# Reading a Helical Surface: Side-Chain Choices in an Antibody Fv

How does a binder hold a surface where greasy patches lie right beside charged ones? Oily side chains must cover the first, while the second needs partners of suitable charge and polarity. This site, made mostly of helices, poses both problems at once.

The target is a carboxymuconolactone decarboxylase-like domain-containing protein from an unclassified Candidatus Rokubacteria. The binder is an antibody Fv, with chains VH and VL. Structures and outcomes alike are computed, not measured: each change is judged by how a structure prediction model scores the interface.

Target: MTYGPVEGLVLRYAEQLTTRAAVDDALHAELGRHLSDREIVELAATIATANFTNRINGALAIEPER

Starting binder (VH, then VL): VH: EVQLVQSGAEVKKPGSSVKVSCKASGYEYTNNYIHWVRQAPGQSLEWIGYINIEDGETDYNQKFKNRATLTVDNPTNTAYMELSSLRSEDTAFYYCVNRRVLHSYWGQGTLVTVSS VL: DIQLTQSPSTLSASVGDRVTITCRASESIDYSGLQLLTWFQQKPGKAPKLLMYAGFMLASGVPSRFSGSGSGTEFTLTISSLQPDDFATYYCQQGFLSLFSFGQGTKVEVK

Structure prediction before any mutation:
């Protein structure tokens, strides 16, 4: 699957937040050259919401709402 | 707010080329990429490629790589899409697009009609 | 490349109906929990409008009657109570900040 250059940074951001609940300062700064502070907050919230749902469903064996 | 204004409709013969312009204005917080997509009348959208307006970096859908050329003129904030060796199936609305997280800014579309 | 297949292709509905549109990806578009699935709304003679991103997040200014769900390869867009402004064609699209593969569209029209 092909990704754009900014999209690639977004995916690395998602990976770090998902696996470590934190993002390297260098990655955050690089993403900040392309996205506004508001956009990064929205991205982080999006990833966190998906992780919240996945963790609840996984822990409780509940399927996502269809 | 980003505004993208495209050049007007074109009527072309098979085998010729077309160059569509897209002038960007009013934008904040640079996402430096302009995408081009097309839509044949009554059909879905098809991605052509993107260009980074800051450094000219491009990438193309493989289907168009031999016929499409994306360029930018930084002094005028204008991106261009040139499609060569036109065929009747290239008849479509062509859009330039700047995609943001919460917004998607589209030009008004340029109808390119390829007919004998 | 990833193919997106929408169903139905055309849907006849009345104001007030609950409408559900499905998008199936040929392979998973889940990246570390981030669903690389976007929805656009398009009315005749106009450019598409961003409706939803990341499978479930509403774009700016989009009414709450729109919702999205799904993950991996199966995604749905739901309009809880169809309004006159909602008769349009809906496209799913693969990517987050890119405009790669589009579904073939689902036209929601007046019954």
């Amino acid at each position: 699957m092909t990704y754009g250059p900014v999209e690639g940074l977004v995916l690395r951001y998602a990976e770090q937040l998902t696996t470590r609940a934190a993002v390297d300062d260098a990655l955050h700064a690089e993403l900040g050259r392309h996205l506004s502070d508001r956009e990064i907050v929205e991205l982080a919230a999006t990833i966190a919401t998906a992780n919240f749902t996945n963790r609840i469903n996984g822990a409780l064996a509940i399927e996502p709402e269809r | 707010e980003v505004q993208l204004v495209q050049s007007g409709a074109e009527v072309k013969k098979p085998g010729s080329s077309v160059k569509v312009s897209c002038k960007a204005s009013g934008y904040e917080y640079t996402n430096n990429y302009i995408h081009w997509v097309r839509q044949a009348p009554g059909q879905s959208l098809e991605w052509i490629g993107y260009i980074n307006i800051e450094d000219g970096e491009t990438d193309y859908n493989q289907k168009f790589k031999n016929r499409a050329t994306l360029t930018v003129d930084n002094p005028t904030n204008t991106a261009y899409m040139e499609l060569s060796s036109l065929r009747s199936e290239d008849t479509a609305f062509y859009y330039c697009v700047n995609r943001r997280v919460l917004h998607s800014y589209w030009g008004q579309g340029t109808l390119v009609t390829v007919s004998s | 490349d990833i193919q997106l297949t929408q169903s139905p292709s055309t849907l006849s509905a009345s104001v007030g109906d609950r409408v559900t549109i499905t998008c199936r990806a040929s392979e998973s578009i889940d990246y570390s929990g981030l669903q690389l699935l976007t929805w656009f709304q398009q009315k005749p003679g106009k450019a598409p409008k961003l409706l939803m991103y990341a499978g479930f997040m509403l774009a700016s200014g989009v009414p709450s009657r729109f919702s999205g769900s799904g993950s991996g390869t199966e995604f749905t867009l739901t309009i809880s109570s169809l309004q006159p402004d909602d008769f349009a064609t809906y496209y799913c699209q693969q990517g987050f900040l890119s405009l790669f593969s589009f579904g073939q569209g689902t036209k929601v029209e007046v019954k």

Residues are numbered sequentially along each chain. In the starting model, VH V101 and L102 lie against target L35, R38, E39 and E42. VL F96 covers target V10 and L43, VL S32 sits by A14 and E15, and VL S98 hydrogen-bonds to E7. This design is the first baseline.

## 1. VH N52I

What does N52I, in CDR-H2, do to the binder's affinity for the target? Predicted affinity increases, and the change joins the baseline.

N52 has no steady target contact, and I52 only grazes target P5. Nearby, VH R100 gains a salt bridge with target E39. Isoleucine suits a nonpolar neighbor such as proline, but so light a touch hardly explains the gain.

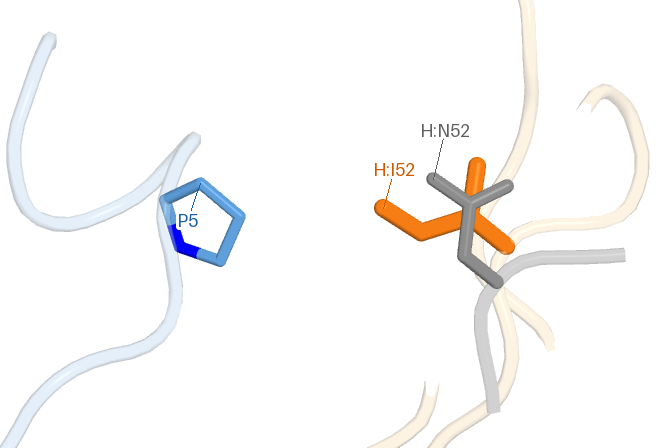
Close-up of VH N52I with target P5; the old side chain is gray, the new one orange and the target blue. Here and below, any dashes link polar atoms that lie close in one sampled model; some don't hold up in repeat predictions, and the text doesn't count them.

## 2. VL F96M/L97M/L99V

Do these three CDR-L3 changes together undermine what the baseline already does well? No, they are predicted to build on it, and all three are carried forward.

F96 lies against target V10 and L43; M96 reaches Y3, E7, V10 and L11 instead. L97 leaves L35 for V6 and E7 as M97, and V99 gains contact with M1 and Y3. The pose shifts too, bringing VH E28 and Y29 onto the target. Flexible, nonpolar methionines probably suit this greasy patch, though the three changes cannot be ranked.

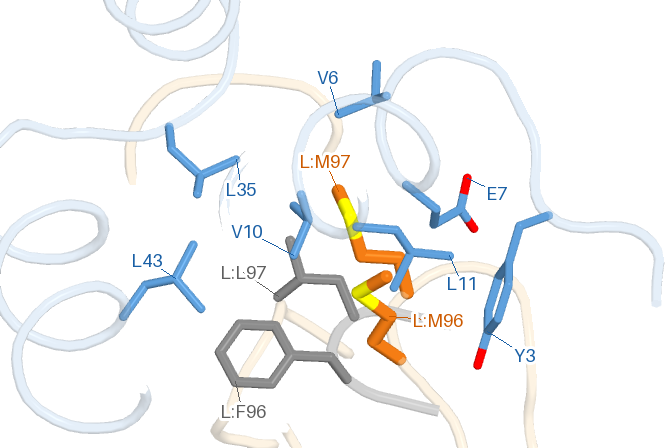
Close-up of VL F96M and L97M with target Y3, V6, E7, V10, L11, L35 and L43.

## 3. VH Y29F / VL Y53L

Is binding increased, decreased or unchanged by Y29F in CDR-H1 with Y53L in the VL framework? Decreased, by a wide margin in the prediction, so the baseline stays.

In the baseline, VH Y29 lies along target R33, H34, L35 and S36, while VL Y53 hydrogen-bonds to E42. With both changed, the model finds no placement it trusts. Each change removes a hydroxyl, and leucine cannot replace the bond to E42; that loss may contribute, but the pair leaves the blame shared.

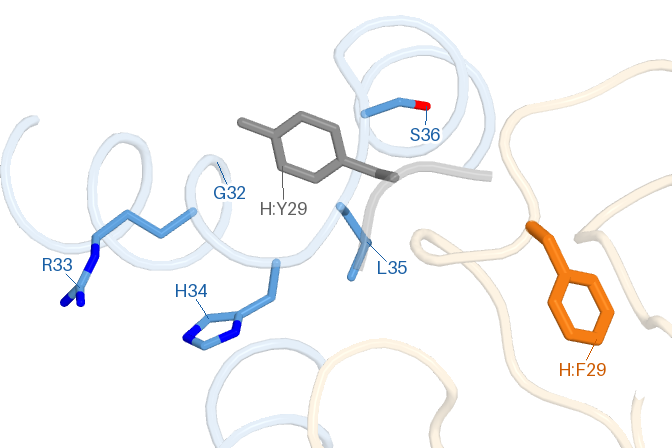
Close-up of VH Y29F, laid onto the earlier design's pose, with target G32, R33, H34, L35 and S36.

## 4. VL L34I/G95N

How does L34I in CDR-L1, joined by G95N in CDR-L3, rate as a modification to binding? Harmful, most likely, and severely so by prediction; neither change is kept.

L34 rests on target A14, and G95 just brushes Y3. The altered pair gives no reliable pose, so there are no new contacts to compare. Asparagine is bulkier than glycine, which might disturb the loop, but the old contacts do not settle which change matters.

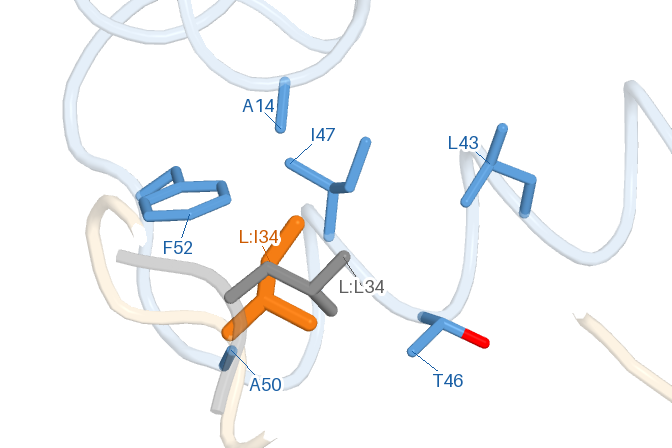
Close-up of VL L34I with target A14, L43, T46, I47, A50 and F52.

## 5. VL S32K

What does S32K, in CDR-L1, do to affinity? Predicted affinity decreases sharply, and the baseline keeps its serine.

S32 sits against target E15, and its backbone hydrogen-bonds to T18. With K32 the model loses confidence in the whole arrangement. Lysine's charge could in principle attract E15, so the likelier problem is size: a long side chain where a small one fits.

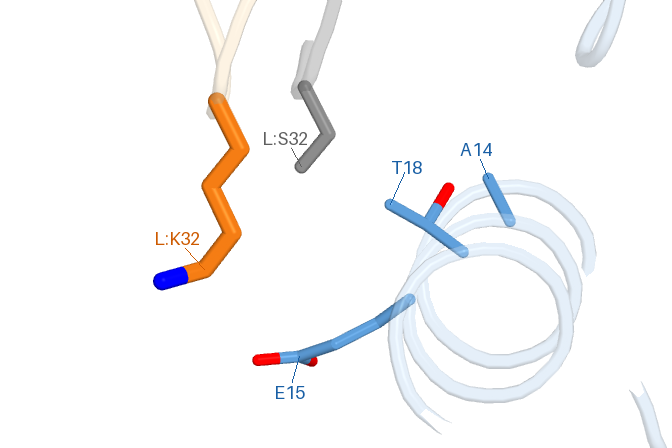
Close-up of VL S32K with target A14, E15 and T18.

## 6. VH Y29H/I53M

Do Y29H in CDR-H1 and I53M in CDR-H2 undermine the baseline's strengths? No, the prediction has them building on those strengths, and both enter the baseline.

Y29 lies along target R33, H34, L35 and S36. H29 keeps the first three and adds side-chain hydrogen bonds to the backbone of G32 and H34. Position 53 has no steady target contact before or after. Histidine's polar ring plausibly suits this exposed backbone, though I53M was not tested separately.

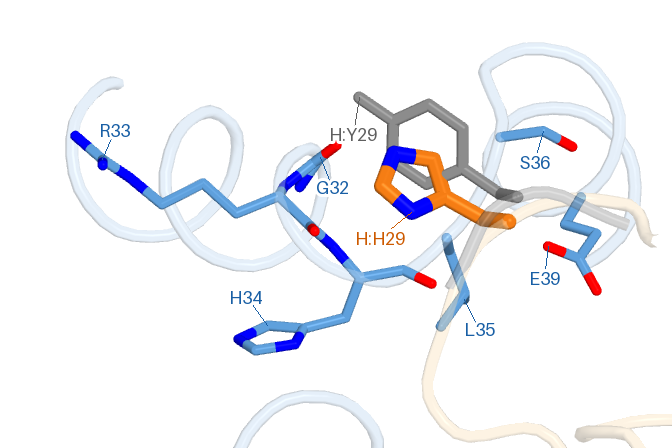
Close-up of VH Y29H with target G32, R33, H34, L35, S36 and E39.

## 7. VH Y33L / VL Y53W

Is binding increased, decreased or unchanged by Y33L in CDR-H1 with Y53W in the VL framework? Decreased, with a large predicted drop; the baseline is unchanged.

VH Y33 only skims target E7, while L33 settles on P5. VL Y53 gives up its hydrogen bond to E42, and W53 rests on T46. The pose moves, and VH E28 loses its salt bridge with R38 and its bond to S36. Greasy contact may be a poor exchange for these polar links, but the two changes are not separated.

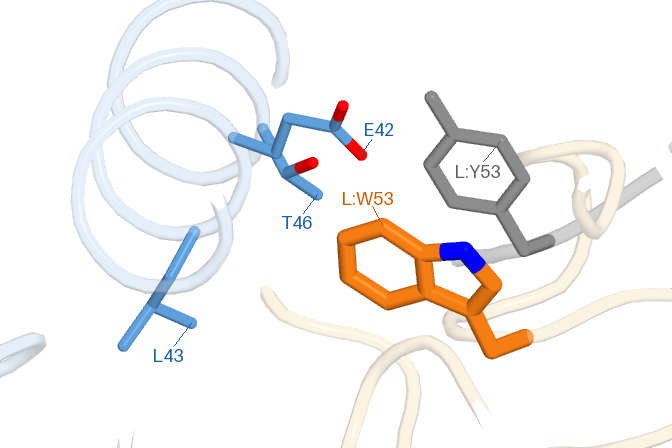
Close-up of VL Y53W with target E42, L43 and T46.

## 8. VH R100M / VL L36S

How does R100M in CDR-H3, paired with L36S in CDR-L1, rate for binding? Harmful, most likely, with a large predicted loss, so neither is adopted.

VH R100 forms a salt bridge with target E39, and its side chain hydrogen-bonds to the backbone of H34. M100 only glances off E39. VL L36 lies on Y3, but S36 has no steady contact. VH H29 also loses its hold on G32, R33 and H34. Methionine has no charge to offer E39, a likely part of the cost.

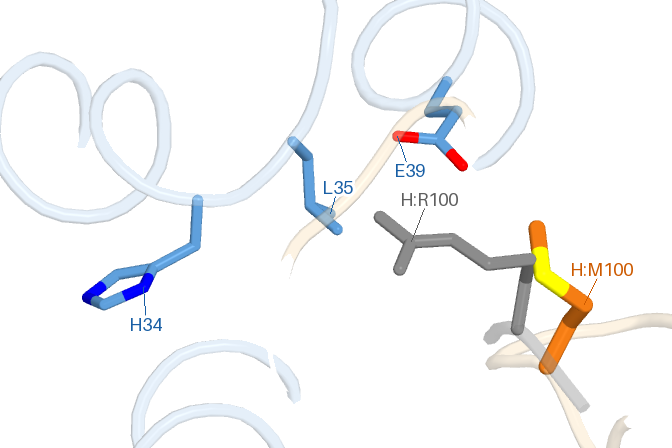
Close-up of VH R100M with target H34, L35 and E39.

## 9. VL Y53F/S98N

What do Y53F in the framework and S98N in CDR-L3 do to affinity? Predicted affinity falls heavily, and the baseline stands.

Y53 hydrogen-bonds to target E42. S98 bonds to E7 through both its backbone and its side chain. The changed pair yields no dependable pose. Phenylalanine keeps tyrosine's ring but lacks its hydroxyl, so losing the E42 bond may hurt; N98's share remains unknown.

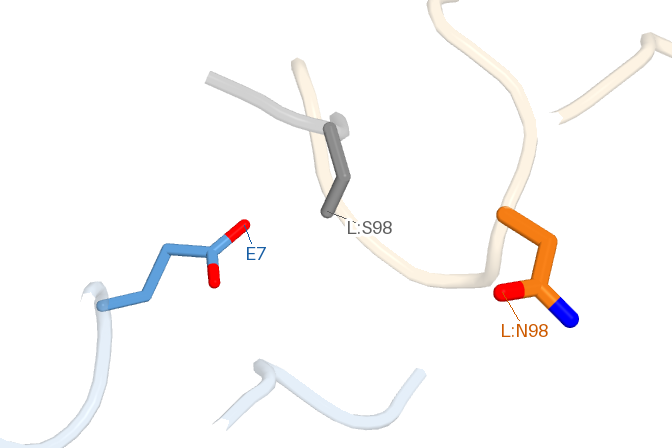
Close-up of VL S98N, laid onto the earlier design's pose, with target E7.

## 10. VH R100Y/Y105L

Do R100Y and Y105L, both in CDR-H3, undermine what the baseline does well? Yes, badly, according to the prediction, and both are dropped.

Y100 still rests on target E39, but the salt bridge and the bond to H34's backbone are gone. Y105 barely meets R38, and L105 meets nothing steadily. VH L102 gains T46, while H29 loses G32 and R33. Tyrosine offers size but no positive charge, which probably matters beside a glutamate.

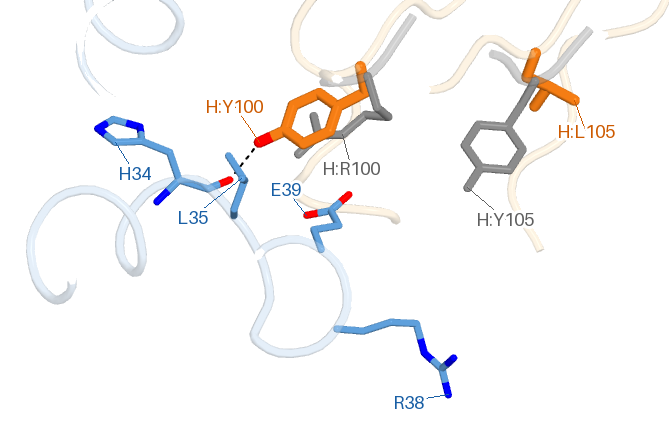
Close-up of VH R100Y and Y105L with target H34, L35, R38 and E39.

## 11. VH V101W

Is binding increased, decreased or unchanged by V101W in CDR-H3? Decreased, and greatly so in the model; valine stays.

V101 nestles against target V10 and L35. W101 leaves both for E39, E42 and L43, and VH E28 loses its contacts with S36 and E39. The bulky ring probably does not fit valine's small nonpolar niche, so more surface does not mean better placement.

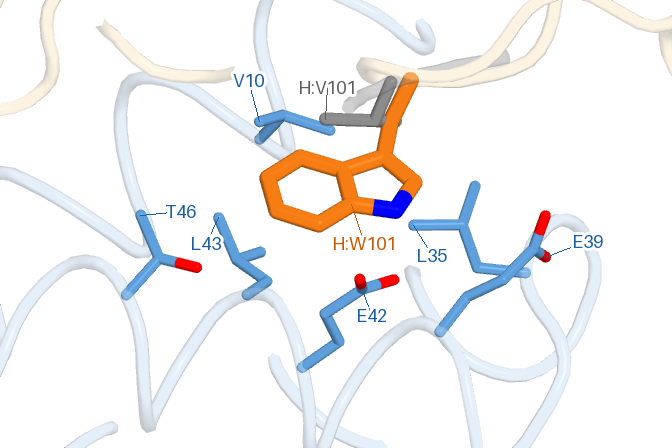
Close-up of VH V101W with target V10, L35, E39, E42, L43 and T46.

## 12. VH R100V

How does R100V, in CDR-H3, rate as a single modification? Harmful, most likely, with a large predicted loss, and the baseline keeps arginine.

R100's salt bridge with target E39 and its bond to H34's backbone both vanish, and V100 touches nothing steadily. VH T30 gains hydrogen bonds to H34, yet H29 loses G32, R33 and H34. With no second change to share the blame, this points to arginine's charge as valuable here.

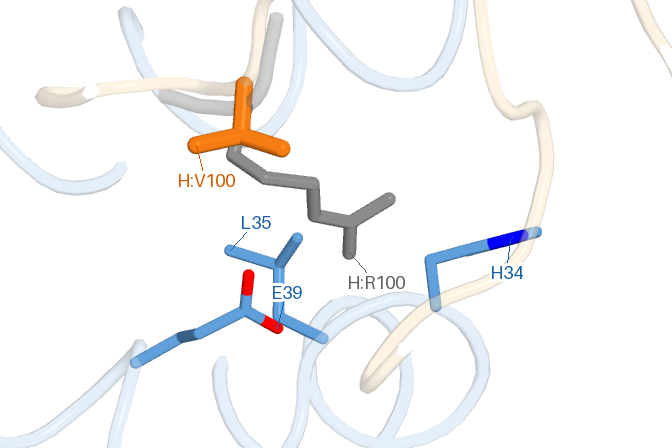
Close-up of VH R100V with target H34, L35 and E39.

## 13. VH N31F

What does N31F, in CDR-H1, do to affinity? Predicted affinity decreases, plainly though not drastically, and asparagine remains.

N31 hydrogen-bonds to target H34. F31 instead lies on R33 and H34, with a backbone bond to R33. As the pose shifts, VH Y33 gains V6 and H34, but E28 loses S36 and its salt bridge with R38. New aromatic contact apparently does not repay the lost polar ones.

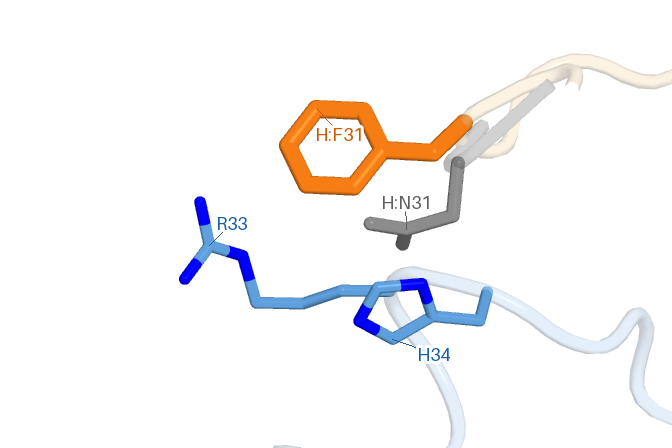
Close-up of VH N31F, with the old binder laid onto the new pose, and target R33 and H34.

## 14. VL S32D/F56I

Do S32D in CDR-L1 and F56I in CDR-L2 undermine the baseline? Yes, by a plain predicted margin, and neither is kept.

D32 keeps the backbone bond to target T18 and still touches E15, but leaves A14. I56 covers the same T49 and A50 as F56. An acid beside E15 invites repulsion, a plausible cost, although F56I may contribute.

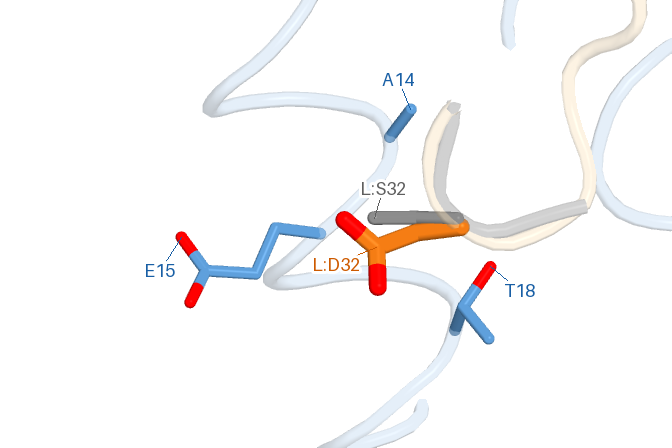
Close-up of VL S32D with target A14, E15 and T18.

## 15. VH H29Y / VL S32G/M97L

Is binding increased, decreased or unchanged by H29Y in CDR-H1, S32G in CDR-L1 and M97L in CDR-L3? Decreased, very markedly in the prediction, so the baseline survives intact.

VH Y29 swaps the G32, R33, H34 and L35 contacts for S36 and E39. VL G32 retains only the backbone bond to T18, and L97 trades V6 and E7 for L35. The pose shifts, costing VH E28 its bond to S36. Glycine has no side chain to cover A14 and E15, but the three effects cannot be divided.

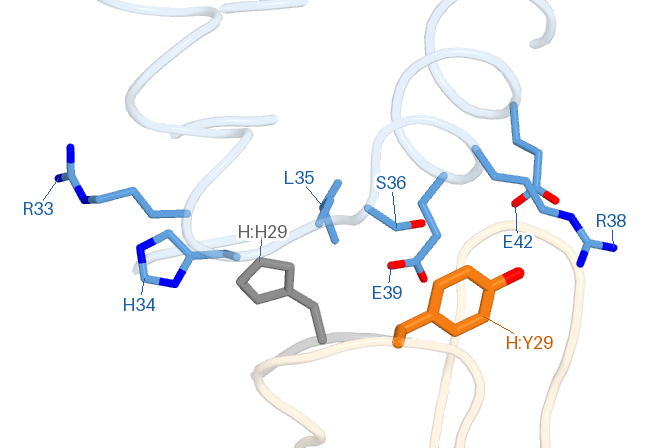
Close-up of VH H29Y with target R33, H34, L35, S36, R38, E39 and E42.

## The design that remains

The best design carries VH Y29H/N52I/I53M and VL F96M/L97M/L99V. It is predicted to be far better than the start, though whether it really binds is unknown.

Final binder (VH, then VL): VH: EVQLVQSGAEVKKPGSSVKVSCKASGYEHTNNYIHWVRQAPGQSLEWIGYIIMEDGETDYNQKFKNRATLTVDNPTNTAYMELSSLRSEDTAFYYCVNRRVLHSYWGQGTLVTVSS VL: DIQLTQSPSTLSASVGDRVTITCRASESIDYSGLQLLTWFQQKPGKAPKLLMYAGFMLASGVPSRFSGSGSGTEFTLTISSLQPDDFATYYCQQGMMSVFSFGQGTKVEVK

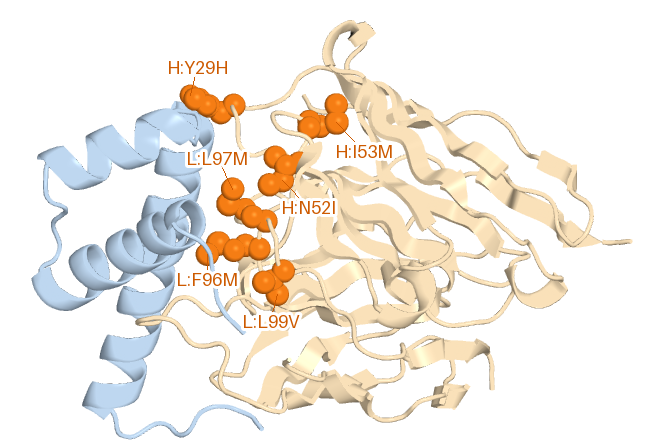
The whole final complex, target pale blue and binder pale orange, with side chains that differ from the start as orange spheres.

## What this target wants from a binder

The predictions favor a charged and polar VH edge. Position 100 wants arginine to face target E39: methionine, tyrosine and valine all fare far worse, valine on its own. Position 31 favors asparagine near H34 over phenylalanine. Histidine at 29 looks better than tyrosine, though it was never tested alone. Position 101 wants a small, nonpolar valine against V10 and L35, not tryptophan.

On VL, the predictions favor methionine at 96 and 97 and valine at 99 over the greasy patch around Y3, V6 and V10, as a group. Position 32 favors small, uncharged serine; lysine fails alone, while aspartate and glycine fail in company. Tyrosine at 53, bonded to E42, is worth keeping, since leucine, tryptophan and phenylalanine all accompany large losses, always with a partner change. Above all, avoid trading a charge pair or a snug fit for mere bulk.